# Recognition of a DRTGG domain by a nanobody

The target was a DRTGG domain-containing protein from Clostridia.

Target sequence: MTVQTLIDSGLFKVQVPGGTSREISKVFCCDLLSIAMSKAPENGAWVTVMGNKNTLAVASLADISCIILAEGIQFQEEELACARSEQIAVFTTELSIFDAGLKIQELLS

Starting nanobody, numbered sequentially rather than by an antibody scheme: QLQLVESGGGLVQAGGSMRLSCAASRNDGIDYMGWHRQAPGKQRELVAKIRDTRTFYADSVKGRFTISRDNTKNTVYLQMNSLKVEDTAVYYCAALLKEELEYYWGQGTQVTVSS

Co-folded model of the target and the binder:
């Protein structure tokens, strides 16, 4: 599926649409930057509560297609500008990481 | 400190080609290099990036632009073919250092595509 597919699903609020034709092939749930730096999958949807600029830097290094901020976490304008520049989509949700990840996994299957 | 110096910009007619170069002042610690561009009145956007042998291209340039890296010269290149007027922008070289999680930017080179 693509980022556009996730936007169209209505599952999450769109903060930044990013590169809407980018592929999403796997969901990845992680709140530890060191692990994400080594294990975040290419074309991943990254579900996390880490709402800071380092999340964007790691997503850029790992070729993450989109970030889903769980538990009502939101990026501020500094992070949103980076996401727009890197064409990384940003979604927000009140759901827990597990529940958000499960919904994405259901779309992938 | 990392310094990035772009070169190769200028004026070109639509349908033409141009090659940009970006030289980095050192090679160690650079995990990816790439090109962004900023058109008048628009936000800076990713054009292409390279990490090891893996590449990414924005949809607007796929099939027309090719990024490559010469690790022996600490240089990244952007070959731009089939240029369009909408490709007119300042092109910035970017690098991201994994250990610092910091972006480094060149000063930019103007590319102008005339009809």
């Amino acid at each position: 599926m693509t980022v556009q597919t996730l936007i169209d699903s209505g599952l999450f609020k769109v903060q930044v649409p990013g590169g809407t034709s980018r592929e999403i092939s796997k969901v990845f749930c992680c709140d530890l930057l060191s692990i994400a730096m080594s294990k975040a999958p290419e074309n991943g949807a990254w579900v996390t509560v880490m709402g800071n600029k380092n999340t964007l830097a790691v997503a850029s290094l790992a070729d993450i297609s989109c970030i889903i901020l769980a538990e009502g976490i939101q990026f501020q304008e500094e992070e949103l500008a980076c996401a727009r520049s890197e064409q990384i989509a940003v979604f927000t949700t009140e759901l827990s990481i597990f529940d958000a990840g499960l919904k994405i996994q259901e779309l992938l299957s | 400190q990392l310094q990035l110096v772009e070169s190769g910009g200028g004026l070109v007619q639509a349908g033409g080609s141009m090659r940009l170069s970006c030289a980095a002042s050192r090679n160690d610690g650079i995990d990816y290099m790439g090109w962004h561009r900023q058109a008048p009145g628009k936000q800076r956007e990713l054009v292409a990036k390279i990490r090891d042998t893996r590449t990414f291209y924005a949809d607007s340039v796929k099939g027309r632009f090719t990024i490559s890296r010469d690790n022996t010269k600490n240089t990244v290149y952007l070959q731009m073919n089939s240029l369009k007027v909408e490709d007119t922008a300042v092109y910035y070289c970017a690098a991201l250092l994994k250990e610092e999680l910091e972006y480094y930017w060149g000063q930019g080179t103007q590319v102008t595509v005339s009809s």

All structures and binding outcomes described here were computed, not measured.

## The CDR loops and the target surface around Leu61

The first step changed binder leucine 96 to glutamine and glutamate 99 to glycine, both in CDR3. Leu96 had rested on the target's Ala57 and Leu61, while Glu99 had no steady partner. Adding these edits was expected to make binding weaker, so the starting design was retained. Gln96 kept only the Leu61 contact, Gly99 grazed target Met37, and hydrogen bonds shifted elsewhere. Reduced packing or a looser loop may have been responsible.

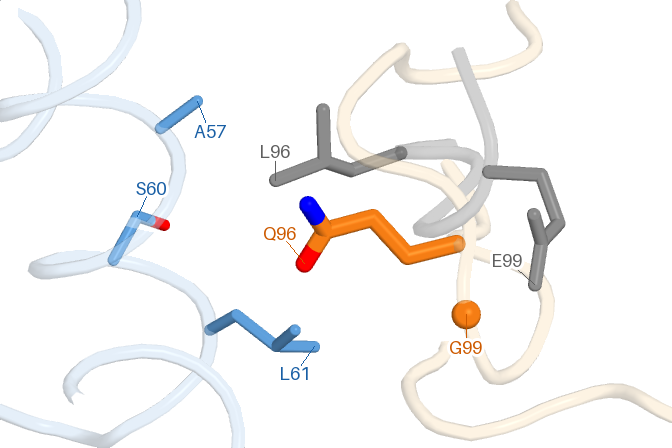
Leucine 96 to glutamine and glutamate 99 to glycine, with old side chains gray, new ones orange, and target Ala57, Ser60 and Leu61 blue. These views use one predicted model apiece and draw its polar contacts as dashes; the description keeps to bonds found in a majority of the models.

The next step paired arginine 54 to serine, in CDR2, with glutamate 99 to glycine. Arg54 had formed a salt bridge with target Glu42. In the computational screen, the pair was predicted to weaken binding greatly. No reliable complex emerged, leaving it unclear whether the shorter side chain, the flexible glycine or their combination was at fault.

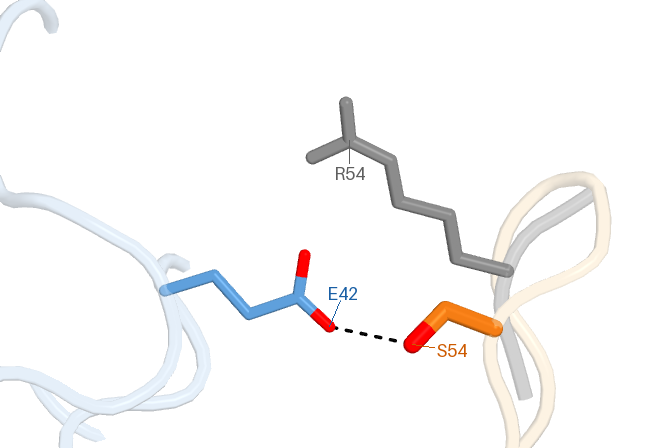
Arginine 54 to serine, beside target Glu42.

In CDR3, leucine 101 to phenylalanine was combined with tyrosine 103 to phenylalanine. Leu101 had lain against the target's Met37, Asn54, Ala57 and Val58, and Tyr103 had hydrogen-bonded to its Ser60 and Glu86. Per the model, these edits probably impaired recognition severely. The binder could not be placed with confidence, plausibly because phenylalanine lacks the hydroxyl needed for those bonds.

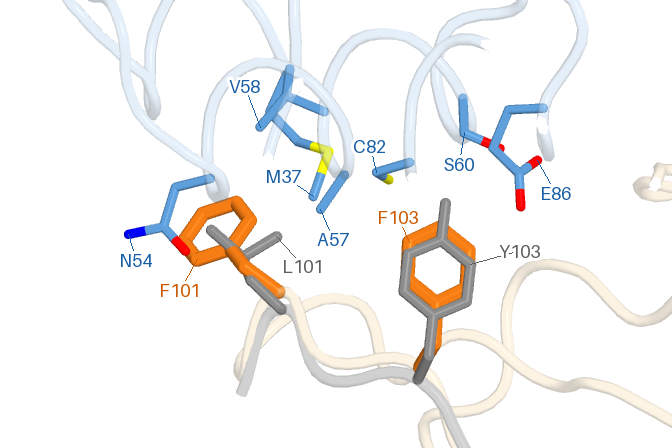
Leucine 101 and tyrosine 103, each to phenylalanine, with target Met37, Val58, Ser60 and Glu86.

Lysine 98 to arginine came with tyrosine 103 to serine. Lys98, also in CDR3, had touched target Met37 and Leu61, and Tyr103 had leaned on target Glu86 as well as bonding to it. The prediction classed the mutant as strongly affinity-reducing. Its position was uncertain, but serine was probably too short to put a hydroxyl where tyrosine had.

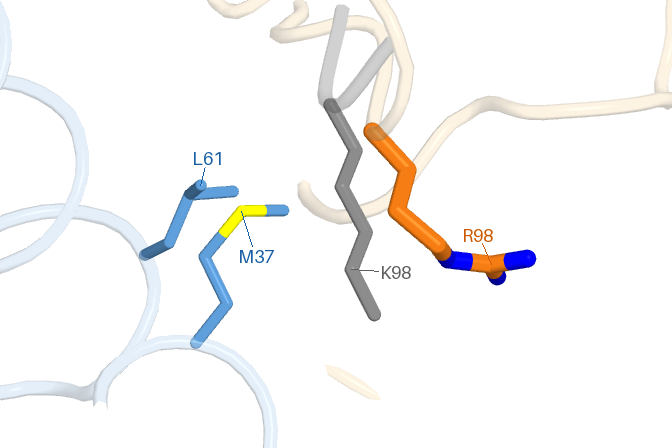
Lysine 98 to arginine, near target Met37 and Leu61.

## The acidic patch at Glu42 and Asp63, and its surroundings

Two CDR2 edits followed, arginine 54 to methionine and phenylalanine 56 to tyrosine. Arg54 had paired with target Glu42, and Phe56 had lain against target Arg22. For this variant, predicted binding deteriorated sharply. Without a dependable structure, the lost charge could not be weighed against the added hydroxyl.

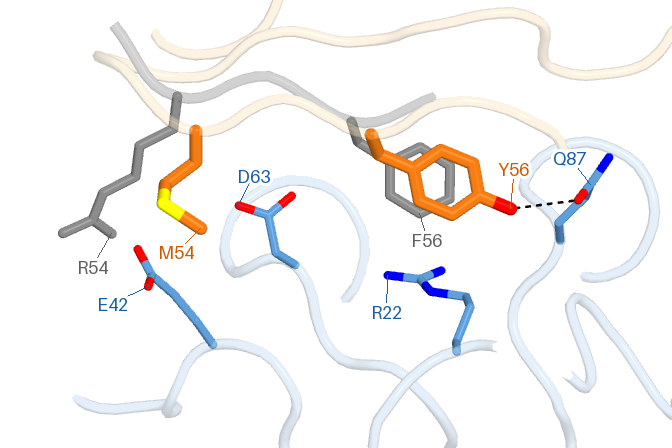
Arginine 54 to methionine and phenylalanine 56 to tyrosine, with target Arg22, Glu42, Asp63 and Gln87.

Tyrosine 32 to histidine, in CDR1, accompanied arginine 51 to proline, in CDR2. Tyr32 had hydrogen-bonded to target Glu86, while Arg51 had bridged to target Asp63 and bonded to the backbone of Leu61. These edits were expected to make binding much weaker. The model found no convincing arrangement. Proline could supply neither of arginine's polar interactions and may also have distorted the loop.

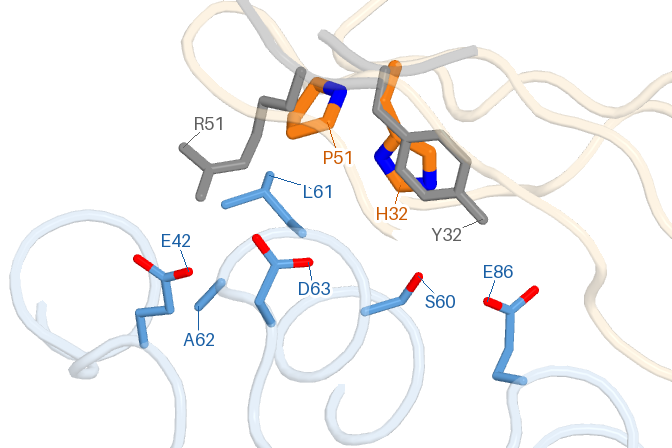
Tyrosine 32 to histidine and arginine 51 to proline, with target Leu61, Asp63 and Glu86.

Another step changed lysine 49 to asparagine and leucine 96 to tryptophan. Lys49, in CDR2, had engaged the target's Asp63 and Ser60 backbone, and Leu96 its Ala57 and Leu61. The screen predicted a large loss of binding. No trustworthy complex resulted; asparagine cannot form a salt bridge, and tryptophan may have crowded the target helix.

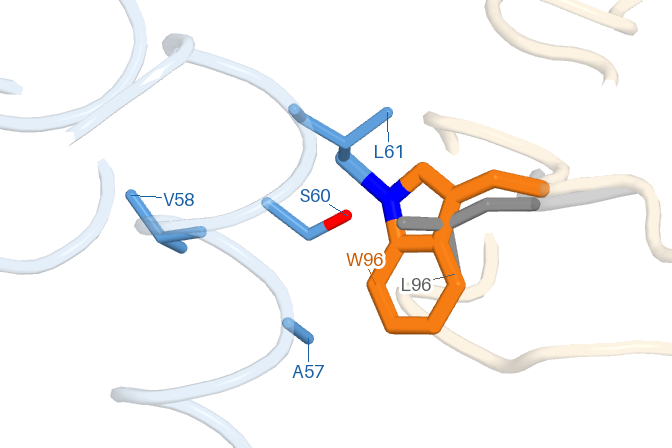
Leucine 96 to tryptophan, with target Ala57, Val58, Ser60 and Leu61.

Tyrosine 32 to serine was then tried with lysine 98 to tyrosine. Tyr32 had bonded to target Glu86, and Lys98 had lain across target Met37 and Leu61. According to the model, the pair probably impaired recognition. Tyr98 kept both contacts and added a hydrogen bond to the Met37 backbone, whereas Ser32 only brushed Leu61. The contacts did not clearly explain the decline, since one hydrogen bond had replaced another.

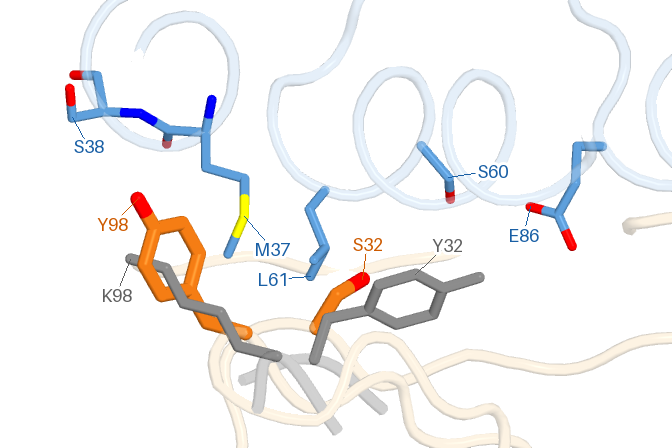
Tyrosine 32 to serine and lysine 98 to tyrosine, with target Met37, Leu61 and Glu86.

Arginine 51 to asparagine was paired with lysine 98 to isoleucine. Both old residues had touched target Leu61, and Arg51 had also reached target Asp63. The mutant was computed to be strongly affinity-reducing. Its placement was unresolved, perhaps because short, neutral asparagine could not stand in for arginine beside the carboxylate.

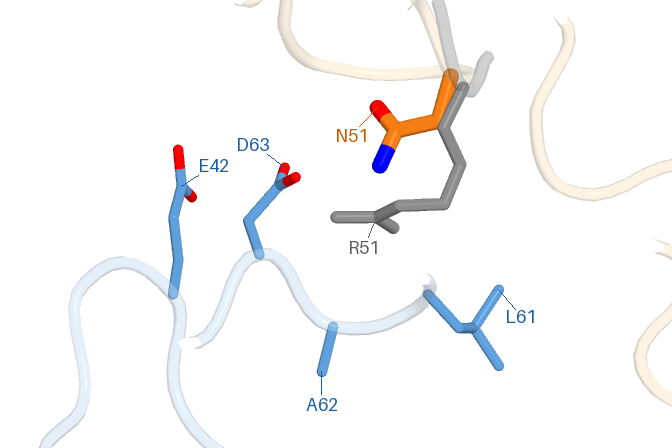
Arginine 51 to asparagine, with target Glu42, Leu61, Ala62 and Asp63.

## The helix bearing Ser60 and Leu61

Still on the starting design, phenylalanine 56 to leucine was combined with leucine 96 to glutamine. Phe56 had contacted target Arg22, and Leu96 target Ala57 and Leu61. For this variant, predicted binding improved, and it became the best design so far.

Leu56 stayed against Arg22, while Gln96 touched Leu61 and hydrogen-bonded to target Ser60. Binder Arg51 gained a salt bridge to target Glu42, although binder Tyr32 lost its hydrogen bond and Lys98 its packing. The Ser60 bond may have helped. The same glutamine had not formed it alongside Gly99, suggesting that its value depended on its surroundings.

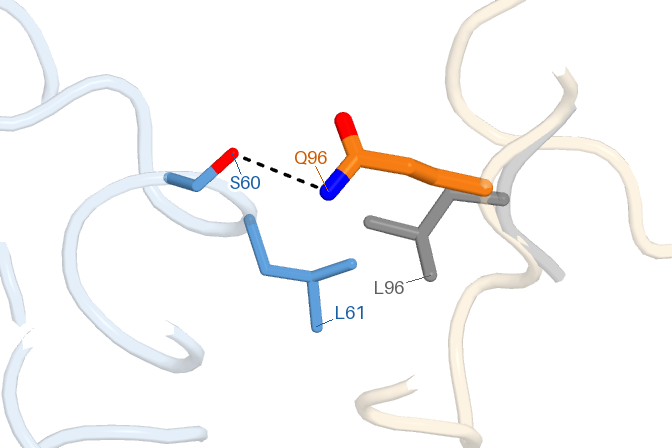
Leucine 96 to glutamine beside target Ser60 and Leu61, with the old binder laid onto the new pose.

On this new background, aspartate 31 to histidine, in CDR1, came with lysine 98 to proline. Asp31 had only skimmed target Leu61, and Lys98 no longer had a steady partner. Adding the pair was expected to make binding tighter, and both edits were carried forward. His31 lay against Leu61 and hydrogen-bonded to its backbone, while Pro98 made no lasting contact. Binder Tyr32 now met target Asp63, and binder His36 lost its bond to target Glu86. A closer fit by histidine, a loop stiffened by proline, or both could explain the gain.

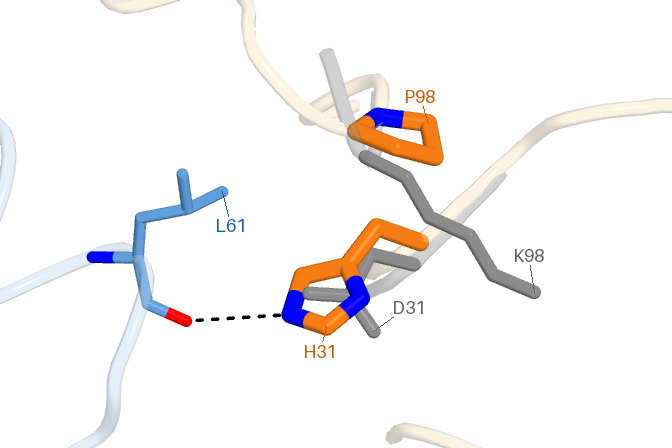
Aspartate 31 to histidine and lysine 98 to proline, with target Leu61.

Glutamine 96 to valine was next joined to leucine 101 to glutamate. Gln96 had bonded to target Ser60, and Leu101 had covered the patch around target Met37, Ala57 and Val58. In the screen, these edits were predicted to weaken binding greatly. No credible bound structure was obtained. Valine offered no side-chain hydrogen bond, and burying a carboxylate on a mostly nonpolar patch was probably costly.

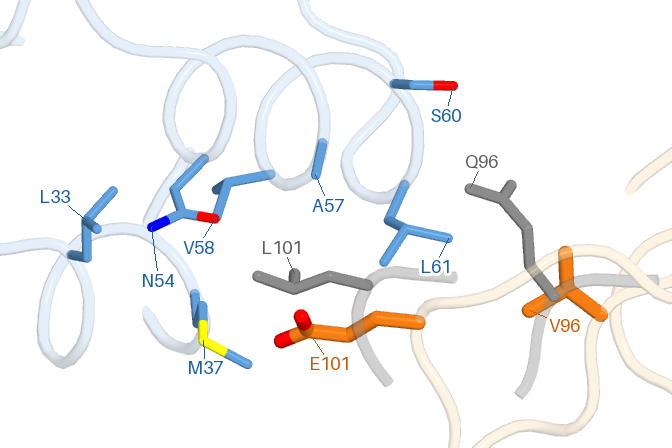
Glutamine 96 to valine and leucine 101 to glutamate, with target Met37, Ala57, Val58 and Ser60.

## CDR2 and its neighboring loops

Arginine 51 to tyrosine was tested with glutamate 100 to leucine, in CDR3. Arg51 had bridged target Glu42 and Asp63, while Glu100 had made only glancing contact with target Met37 and Leu61. Per the model, recognition was probably much impaired. The binding geometry remained undetermined, but a neutral ring seemed a poor substitute for a cation between two acids.

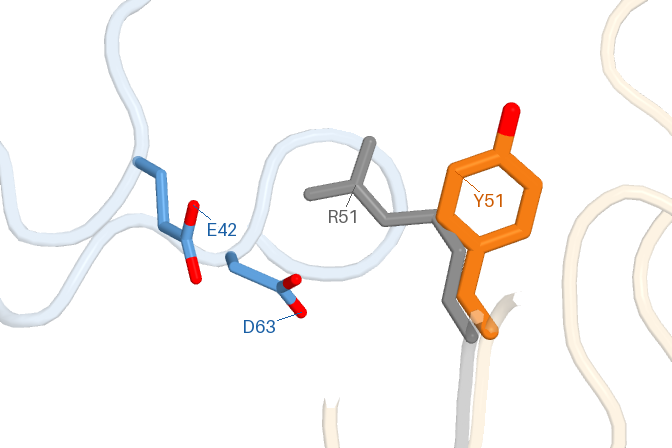
Arginine 51 to tyrosine, with target Glu42 and Asp63.

The following step made two edits, arginine 51 to phenylalanine and arginine 54 to lysine. Both arginines had paired with target Glu42 and Asp63, and Arg54 had also bonded to target Asn43. The predicted classification was strongly affinity-reducing. The model did not settle on a complex. Since lysine preserved the charge at position 54, suspicion again fell on the loss of Arg51.

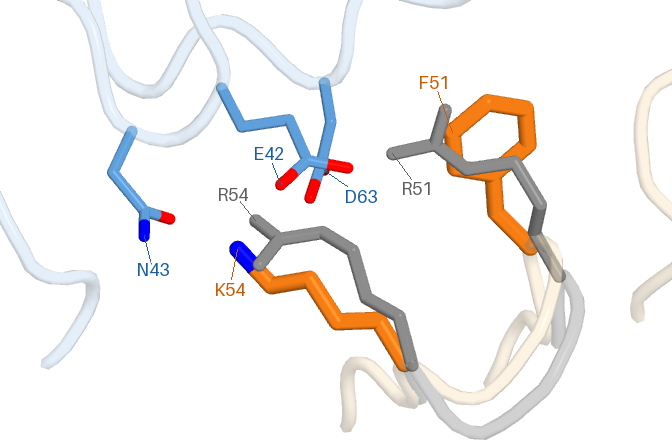
Arginine 51 to phenylalanine and arginine 54 to lysine, with target Glu42, Asn43 and Asp63.

Arginine 54 to leucine accompanied leucine 101 to phenylalanine. Arg54 had engaged the target's acidic patch, and Leu101 its Met37, Asn54, Ala57 and Val58. For this variant, modelled binding deteriorated. Phe101 kept the same partners, but Leu54 scarcely reached the acids, and binder Lys49 lost its bridge to target Asp63. The cost may therefore have lain in the polar contacts.

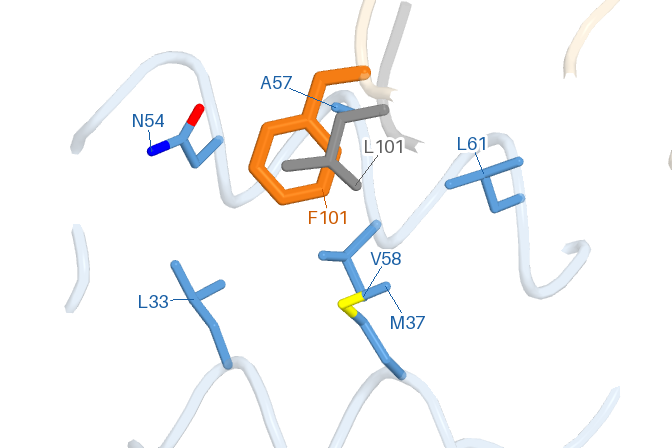
Leucine 101 to phenylalanine, with target Met37, Asn54, Ala57 and Val58.

Histidine 31 to methionine was combined with glutamine 96 to tryptophan. His31 had bonded to the target's Leu61 backbone, and Gln96 to its Ser60. Introducing both was expected to make binding far weaker. No pose could be trusted. The two hydrogen bonds were probably forfeited, and tryptophan may again have been too bulky.

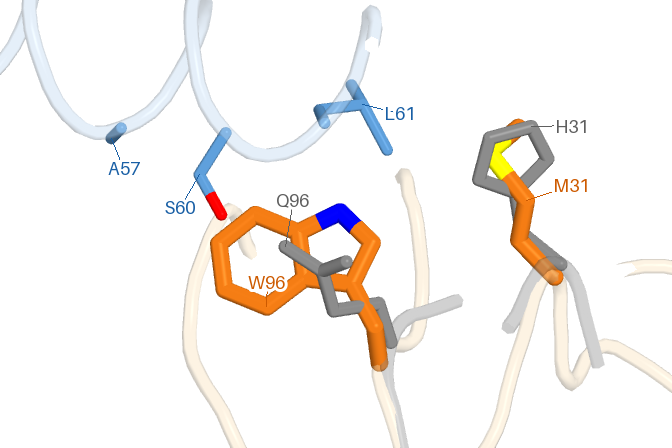
Histidine 31 to methionine and glutamine 96 to tryptophan, with target Ala57, Ser60 and Leu61.

Tyrosine 32 to serine was paired with arginine 54 to serine. Tyr32 had touched and hydrogen-bonded to target Asp63, and Arg54 had engaged target Glu42, Asn43 and Asp63. In the screen, the pair was predicted to strengthen binding greatly, giving a new best design so far.

Ser32 had no steady contact, and Ser54 hydrogen-bonded to Glu42. Binder Arg51 and Asp59 gained bonds to the target backbone at Leu61 and Ser21, respectively, while binder Lys49 lost a bond to target Ser60 but still held its backbone. Smaller side chains may have relieved crowding around Asp63. Each edit had earlier appeared in a variant predicted to bind less well, so the benefit apparently depended on their pairing or on the edits already adopted.

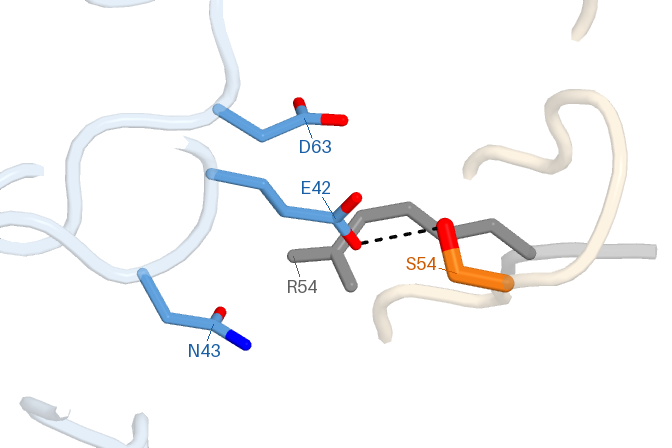
Arginine 54 to serine, with target Glu42, Asn43 and Asp63.

From that design, lysine 49 to tyrosine was tried with serine 54 to glutamate. Lys49 had held the target's Asp63 and Ser60 backbone, and Ser54 its Glu42. Per the model, the edits probably impaired recognition severely. The variant could not be positioned reliably. Removing a cation and adding an anion probably set CDR2 at odds with the acidic patch.

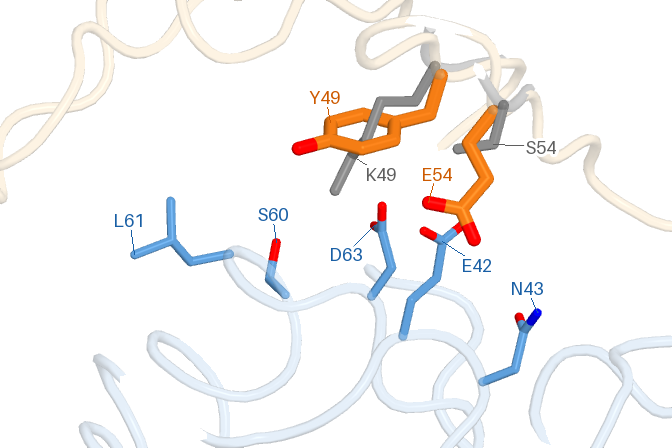
Lysine 49 to tyrosine and serine 54 to glutamate, laid onto the earlier design's pose, with target Glu42, Ser60 and Asp63.

Leucine 56 to tyrosine came with glutamine 96 to leucine. Leu56 had rested on target Arg22, and Gln96 had contacted target Ser60 and Leu61. The prediction classed this mutant as strongly affinity-reducing. Both new residues kept those neighbors, but Leu96 could not hydrogen-bond to Ser60. Among other shifts, binder His31 lost its bond to the Leu61 backbone, and binder Lys49 came close to the like-charged Arg22. These changes may have outweighed a restored bond between binder His36 and target Glu86.

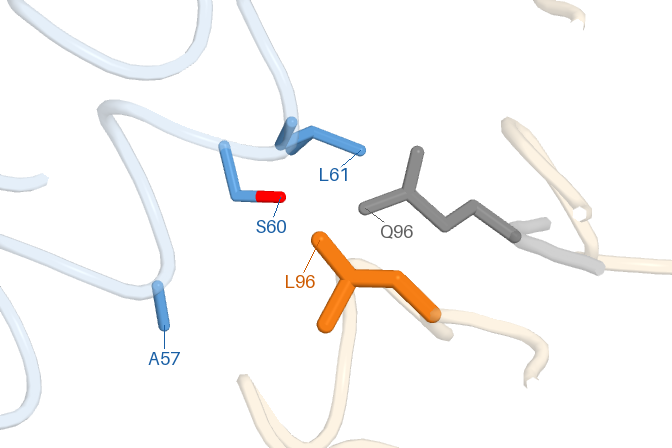
Glutamine 96 to leucine, with target Ala57, Ser60 and Leu61.

## The whole interface

The best design overall carried His31, Ser32, Ser54, Leu56, Gln96 and Pro98. It was predicted to bind far better than the starting nanobody, with a confidently modelled interface.

Final sequence: QLQLVESGGGLVQAGGSMRLSCAASRNDGIHSMGWHRQAPGKQRELVAKIRDTSTLYADSVKGRFTISRDNTKNTVYLQMNSLKVEDTAVYYCAAQLPEELEYYWGQGTQVTVSS

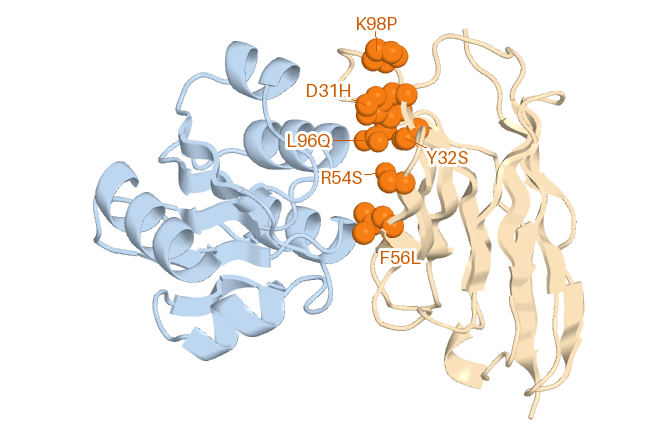
The final complex, with the target pale blue, the binder pale orange, and side chains that differ from the start as orange spheres.

The predictions favored long, positive side chains at binder positions 49 and 51, facing target Asp63 and, for Arg51, Glu42. Around the target's Ser60 and Leu61, they favored residues that combined packing with hydrogen bonding: binder His31, Gln96 and Tyr103, the last also reaching target Glu86. Nonpolar binder Leu101 covered target Met37, Ala57 and Val58, and binder Leu56 met target Arg22. Small serines at binder positions 32 and 54 and proline at 98 suited this setting. The unedited framework also contributed, with Gln43, Arg44 and Leu46 along the target from Ala81 to Gln87, and Asp59 and Lys62 at its loop around Ser21.

The predictions disfavored variants that replaced binder Lys49, Arg51 or Tyr103, put tryptophan at 96 or tyrosine at 56, or placed glutamate at 54 or 101. Because every step changed two residues, each of these preferences remained an inference from pairs.